The target was a phage head-tail connector protein from Virgibacillus.

Target sequence: MEVTEVKNILNNQNIDEGYLSTAIPLFIDYANNYCNQSYEANELPGGVKVFVAKACEYNMQKVGLKSFRMGEVSYSYETDFPKTLKDYLKPYRRVGFN

Starting antibody Fv, numbered sequentially along each chain: VH: QVQLVQSGGEVKKPGASVKVSCKASGYTSSFSFISWVRQAPGQGLEWMGWIALYGGKTKYAQKVQGRVSMTIDTHTSTANMELRSLRSDDTAVYYCAKLIIKYEGFVIKRTEIVWGQGTTVTVSS VL: DVVMTQSPLSLPVTLGQPASISCRSSQSLVDDDGDSYLSWFQQRPGQSPRRLIYKASNRDSGVPDRFSGSGSGTDFTLKISRVEAEDVGVYYCMQDTHWPPTFGGGTKVEIK

Co-folded model of the target and the binder:
């Protein structure tokens, strides 16, 4: 999943690309764990793509509330998300058995 | 079209170990979970555990915890299950299984569990 | 562990007639997302298992539409609307809502 895809899904070209380069893999990993799957970054279903993009946006809003500082590890990365975001993943969740 | 091909049947003595391999063929994308299920003669199915591609995470049934190891070698597309300290009640057919799932946009186009052919392990004194 | 109880244990059927298999769990299989994680498997004689149904009512790809699953909570049913000769085998339900995953004891379907 490319940085430009996230910007296009969110209709926001001003998002810091350094942030997205870190956040995208983290939230793909969240989706893999939640769905009990092993999605490749370039083989994501559409609902997982929307989840990742909206998770990046959600996390930015939380970081914005906690202050953003240049050149410092000031980004916080959420480890869980609201039901409305997780609902994008629900169709893909636990389609196998485990 | 994915196939799972398992190693051949084995006869073991109590206390020995067995390693069952499960190789994916015809598969061109990344792995997902590999699950292991066994079936004792004339009995039903019993879940043994799974291993996930991401992080090599494993989970084992309590009955075999401490005696089983599951691994995936992504280089060869091969999953392995080793069962140690074999007992006579470990006599079973051992199956590997994986989910195949395909997407088209947002829609799940195909779901299927692919099974290996089974590996008969006989533990006799 | 969640106990899965199937009935009947043996089901003789006539070709072309409907068949119904029951599965009951000792605990509710409804997860926090509202889904029941109950699957149905078929094992033909001498073959590996095959999943038919996942999440109570979803057919896997390539499974004929004569197979249907229903139920929620603790009571589940697999229905075959018109039994064919190839449907002979043992059918298992399995839950994976609760750790560990557990199978029912099986229902043997055979032609009269």

All structures and binding effects described here came from computational prediction rather than measurement.

## Candidate 1: three loops

Heavy-chain I113M was combined with light-chain K55I and T97E. The starting antibody had no reliable placement on the target, so the old residues had no assignable contacts. Predicted affinity decreased, and the placement remained uncertain.

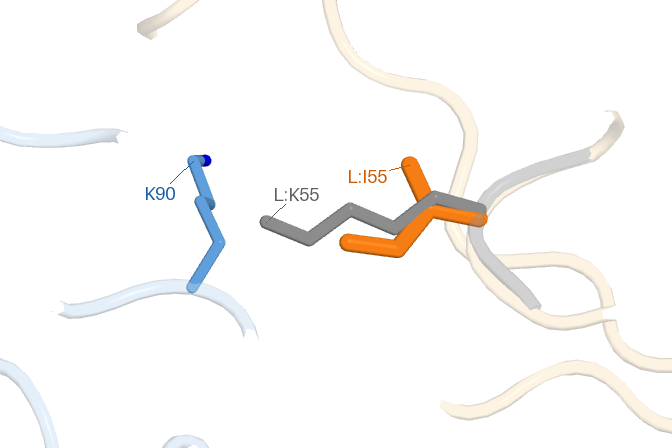
Light-chain K55I near target K90, with old side chains gray, new ones orange and target residues blue. In every panel, a dashed line is a polar contact in that particular model; the text goes by what most predictions agree on, which may be fewer bonds.

## Candidate 2: CDR-H2

Heavy-chain K57V replaced a lysine with no known partner by a short, branched hydrophobe. It was predicted to be deleterious, with no settled pose to explain why.

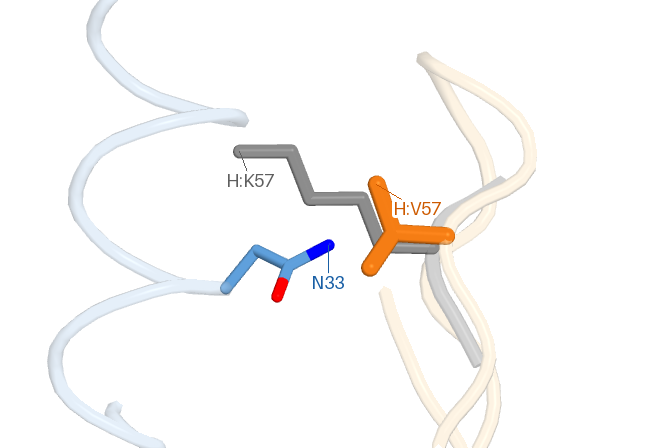
Heavy-chain K57V near target N33.

## Candidate 3: CDR-H1 and CDR-H3

Heavy-chain S32E and L99M added a charge and a flexible hydrophobe, again at positions without established contacts. Predicted affinity fell and the pose stayed unresolved, leaving the starting antibody as the parent sequence.

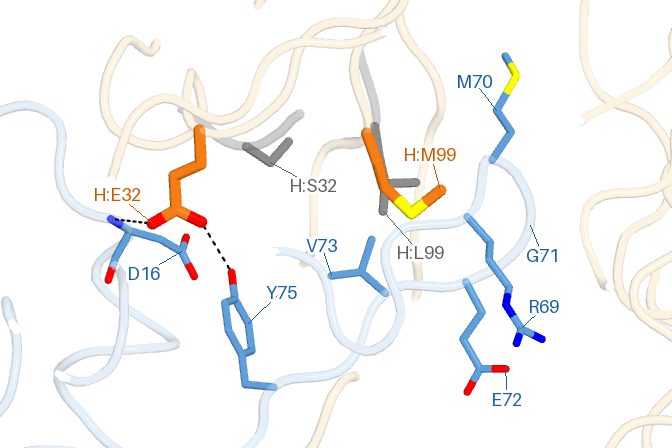
Heavy-chain S32E and L99M with target D16, R69 and nearby residues.

## Candidate 4: an aromatic for an amide

Heavy-chain F31Q replaced a CDR-H1 phenylalanine whose contacts were unknown. This was predicted to be beneficial and became the parent sequence. A confident pose emerged, with Q31 against target Y39. Glutamine may have suited this largely polar loop, although that contact hardly explained the whole interface settling.

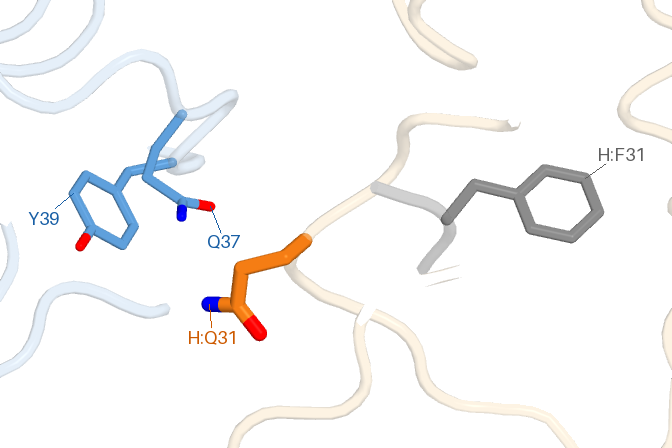
Heavy-chain F31Q beside target Q37 and Y39.

## Candidate 5: two close substitutes

Heavy-chain Q31N shortened the side chain touching target Y39, while I108L reshaped a CDR-H3 contact with target Y92. Predicted affinity decreased and the pose became uncertain. Reach or shape may have mattered even with similar chemistry.

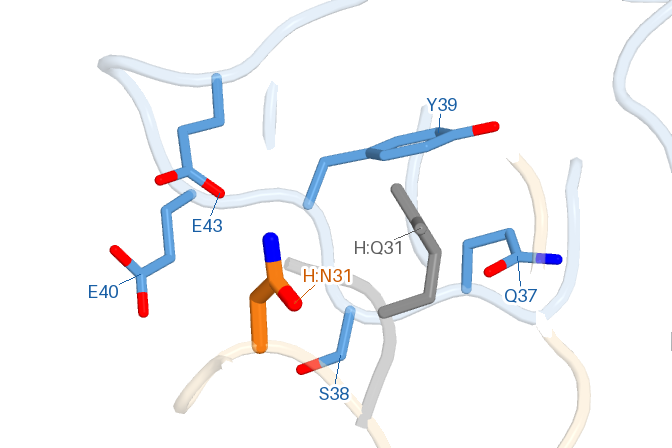
Heavy-chain Q31N beside target Q37, S38, Y39, E40 and E43.

## Candidate 6: framework and CDR-L3

This candidate carried light-chain Y54S, D96R and T97I. Framework Y54 had rested on target V95, D96 had hydrogen-bonded through its backbone to target R94, and T97 had grazed that arginine. The set was predicted to be strongly deleterious, with no reliable pose. Lost aromatic packing and added positive charge near R94 were both plausible causes.

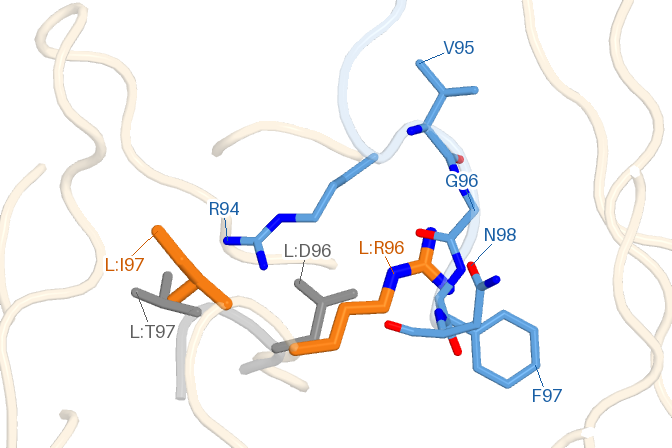
Light-chain D96R and T97I beside target R94 through N98.

## Candidate 7: a tyrosine and a lysine

Heavy-chain Y103F accompanied light-chain K55P. Y103 had hydrogen-bonded to target Y39 and packed against Y39, P45 and Y92, while K55 had bonded to the target backbone at K90 and R93. Predicted affinity dropped, as did confidence in the pose. Both mutations removed hydrogen-bonding groups, which probably contributed.

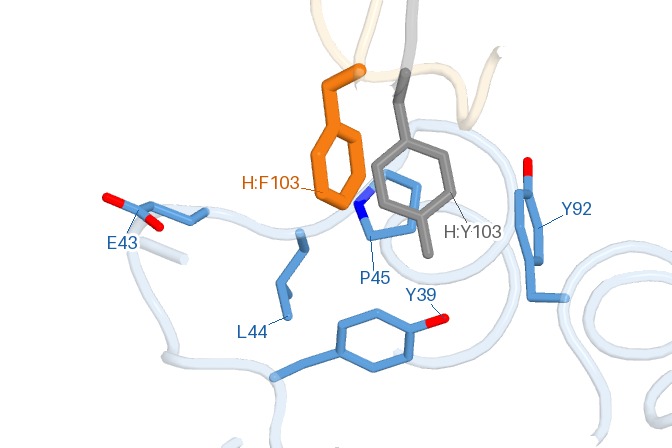
Heavy-chain Y103F among target Y39, P45 and Y92.

## Candidate 8: a serine and a phenylalanine

Heavy-chain S35K altered a residue touching target F97. Its companion, heavy-chain F106L, replaced a ring lying on target G46, G47 and V50, at a position whose backbone bonded to target Y92. Predicted affinity fell sharply and the placement was lost. Lysine may have crowded F97, or leucine may have covered the flat glycine surface poorly.

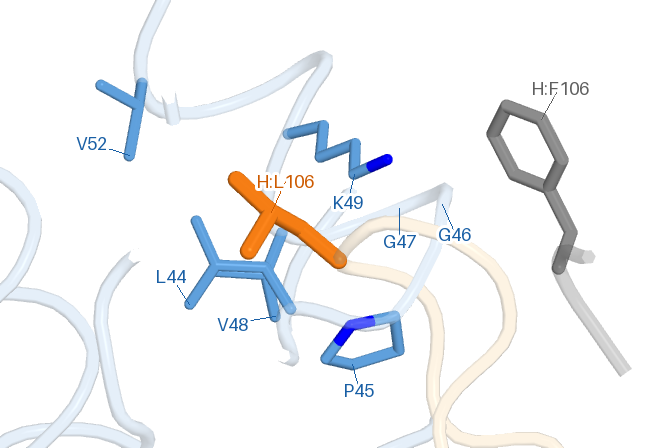
Heavy-chain F106L near target P45, G46 and G47.

## Candidate 9: neighbors in CDR-L3

Light-chain D96S and T97L revisited the backbone bond and the glancing contact with target R94. The pair was predicted to be highly deleterious and gave no dependable pose. Removing an acid from this basic neighborhood may have hurt.

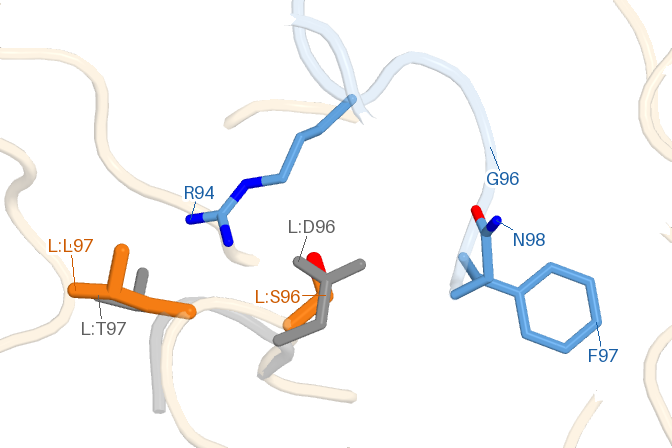
Light-chain D96S and T97L near target R94 and N98.

## Candidate 10: the first loop of each chain

Heavy-chain S32L enlarged a residue that brushed target S38, and light-chain Y37S removed a ring lying against target R93 and R94. Predicted affinity declined, with an uncertain pose. Serine probably offered too little surface to cover the arginines, though the leucine could also have been responsible.

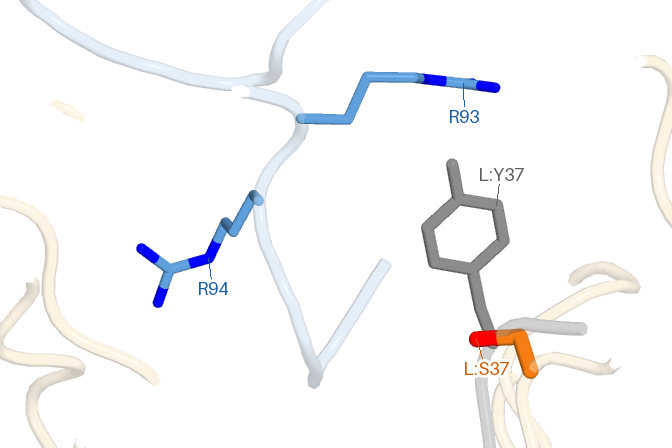
Light-chain Y37S beside target R93 and R94.

## Candidate 11: two hydrophobic contacts

Heavy-chain W50N and I101L changed residues packed against target N98 and V95, respectively. Predicted affinity increased, making this the parent sequence.

N50 only skimmed N98, while L101 kept V95 and also reached target Y39. Heavy-chain Y103 gained contacts with target L44 and the E43 backbone, and light-chain D96 met N98. Heavy-chain S29 lost its bond to E43, and heavy-chain W47 and A97 left target F97. Removing the bulky tryptophan may have allowed repacking, but neither mutation was tested alone.

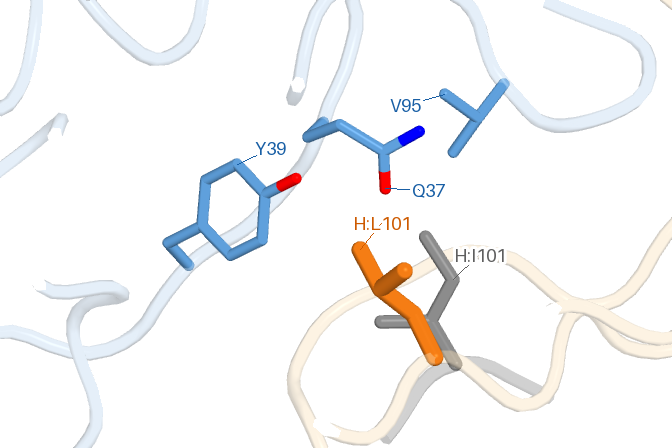
Heavy-chain I101L with target Q37, Y39 and V95.

## Candidate 12: leucine and methionine

Heavy-chain S32L returned alongside Y103M. S32 now bonded through its backbone to target S38, while Y103 bonded to the target E43 backbone and packed on L44 and P45. A large decrease in predicted affinity followed, without a confident pose. Methionine could not reproduce the hydroxyl's bond, and leucine may have crowded S38.

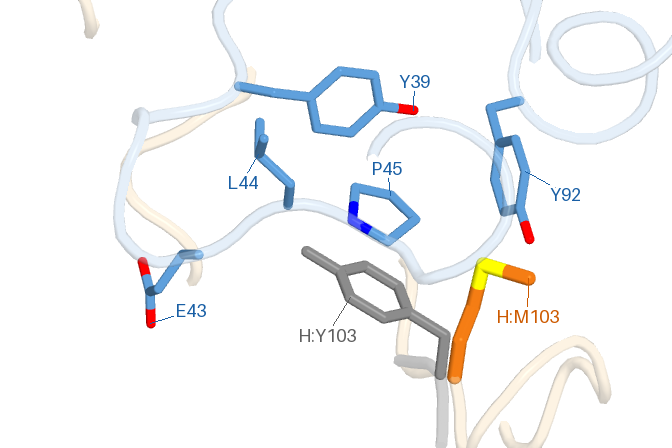
Heavy-chain Y103M near target E43, L44 and P45.

## Candidate 13: lysine and leucine in CDR-H3

Heavy-chain Y103K replaced the same tyrosine, and I113L reshaped a contact with target F97. Together they were predicted to be strongly deleterious, leaving the placement unclear. Lysine's inability to accept hydrogen bonds, or a poorer fit around F97, might have been responsible.

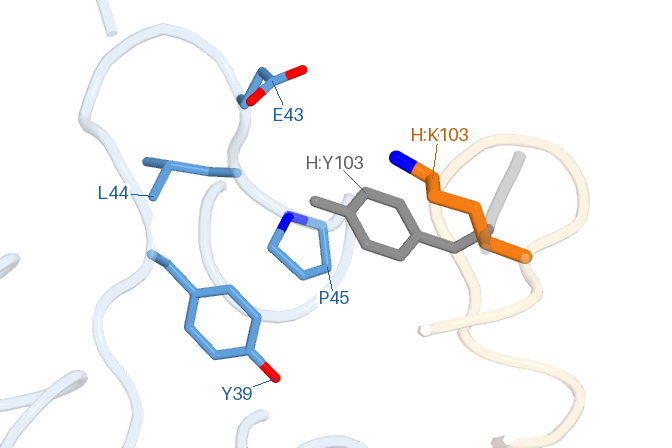
Heavy-chain Y103K near target Y39, E43, L44 and P45.

## Candidate 14: histidine and two serines

Heavy-chain Q31H and L53S joined light-chain D96S. Q31 had touched target Y39 and shared a backbone bond with S38, which L53 grazed. D96 had contacted target R94 and N98. Predicted affinity dropped steeply and no clear pose remained. Losing the aspartate was again a suspect, though never tested alone.

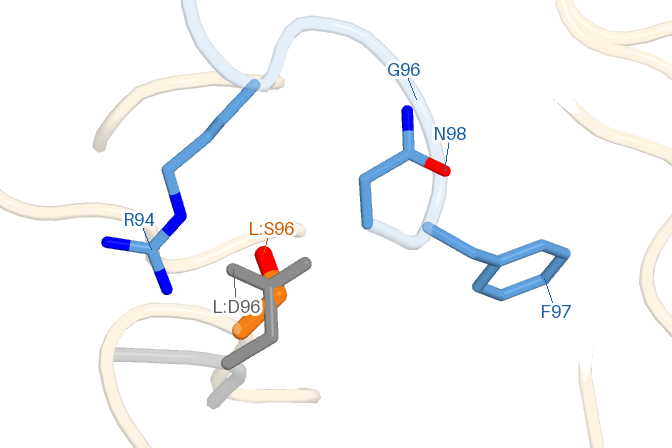
Light-chain D96S near target R94, G96, F97 and N98.

## Candidate 15: glutamate and two leucines

Heavy-chain Y103E and T111L were paired with light-chain Y37L. Y103 had contacted target E43, L44 and P45, T111 had no steady partner, and Y37 had lain against target R94. The combination was predicted to be beneficial and was carried forward.

E103 packed against target P45 and Y92 and hydrogen-bonded to Y92 and the G46 backbone. Its carboxylate could accept bonds at the start of this helix, which phenylalanine, methionine and lysine probably could not. L111 added hydrophobic contact with target V95, and L37 still covered R94. Heavy-chain L101 shifted from target Y39 to Y92, and light-chain D33 bonded to target Y34, while heavy-chain G105 and F106 lost contacts with target G46 and G47, respectively. The credit could not be divided among the mutations.

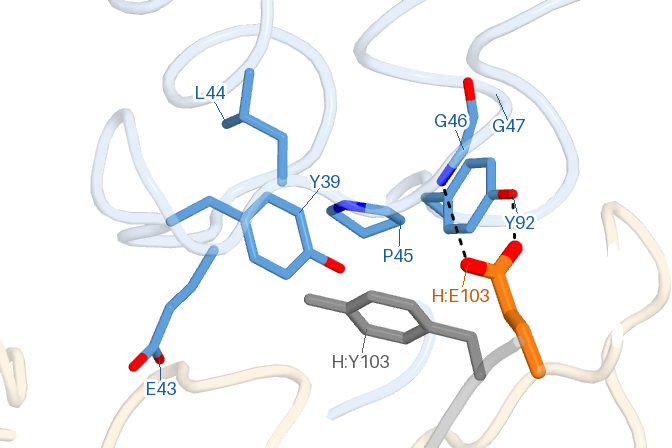
Heavy-chain Y103E with target P45, G46 and Y92.

## Candidate 16: two phenylalanines

Heavy-chain Q31F restored the starting residue where glutamine now only brushed target Q37, S38, Y39 and E43. Heavy-chain Y54F removed the hydroxyl from a ring touching target E40. Predicted affinity rose, and this became the parent sequence.

F31 had no steady contact, but F54 spread across target S38, Y39 and E40, its backbone bonding to N32 and S38. Heavy-chain S30 gained bonds to target E40 and E43, while light-chain D31 and D33 lost interactions with target R93 and Y34, respectively. Without its hydroxyl, the ring may have seated more closely.

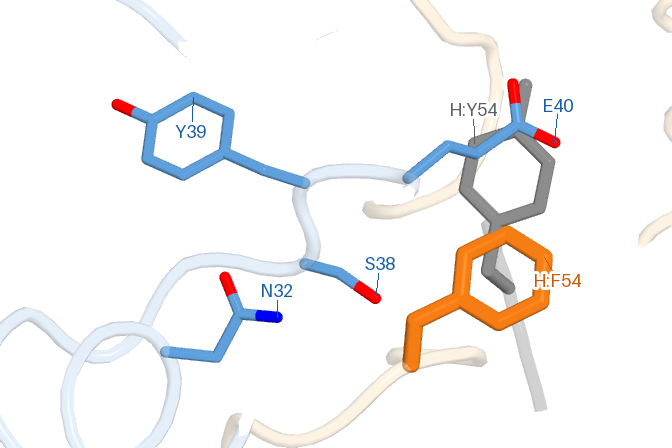
Heavy-chain Y54F with target N32, S38, Y39 and E40.

## Candidate 17: proline and tyrosine

Heavy-chain F31P changed a residue with no steady partner, while F54Y returned the hydroxyl to the ring covering target S38 through E40. The pair was predicted to be strongly deleterious.

P31 grazed target Q37 and Y39, and Y54 retained only E40. Heavy-chain S30 lost its new bonds, and the light-chain D31 and D33 interactions returned. This reversal supported a preference for phenylalanine at 54, although proline could also have distorted CDR-H1.

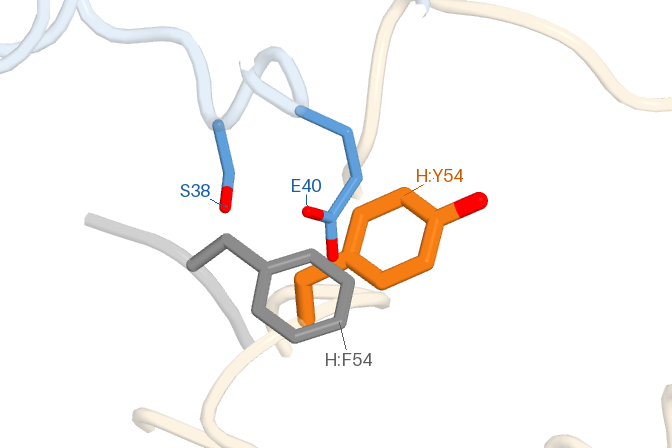
Heavy-chain F54Y beside target S38 and E40.

## What the predictions favored

Candidate 16 was the best overall, with a confident interface and far higher predicted affinity than the start. It carried heavy-chain W50N, Y54F, I101L, Y103E and T111L, plus light-chain Y37L.

Final sequence: VH: QVQLVQSGGEVKKPGASVKVSCKASGYTSSFSFISWVRQAPGQGLEWMGNIALFGGKTKYAQKVQGRVSMTIDTHTSTANMELRSLRSDDTAVYYCAKLILKEEGFVIKRLEIVWGQGTTVTVSS VL: DVVMTQSPLSLPVTLGQPASISCRSSQSLVDDDGDSLLSWFQQRPGQSPRRLIYKASNRDSGVPDRFSGSGSGTDFTLKISRVEAEDVGVYYCMQDTHWPPTFGGGTKVEIK

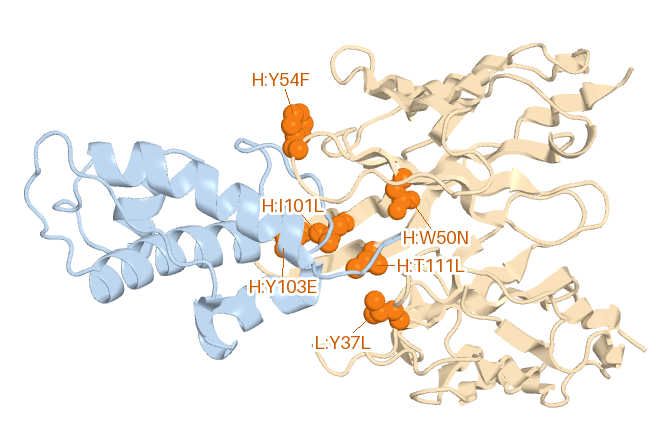
The final complex, with the target pale blue, the antibody pale orange and side chains that differ from the start as orange spheres.

The predictions favored hydrophobic cover for the target's tail. Target F97 was surrounded by heavy-chain S35, V37, I113 and W115 and light-chain F41 and M94, while target V95 met heavy-chain L99 and L111 and light-chain Y54. Target K90, R93 and R94 suited acids, forming salt bridges with light-chain D31, D32, D33 and D35. Light-chain D96 hydrogen-bonded to target N98.

Around target P45, G46, V50 and Y92, the models favored a hydrogen-bond acceptor at heavy-chain 103, supported by nonpolar L101, F106 and I108. Target S38 through E43 was best served by phenylalanine at heavy-chain 54 and small hydrogen-bonding serines at 30 and 32.

The predictions argued against bulk at heavy-chain 32 or 35, losing the acid at light-chain 96, stripping the rings from heavy-chain 106 or light-chain 54, and side chains at heavy-chain 103 that accept hydrogen bonds poorly. Each warning came from combined mutations and so remained tentative.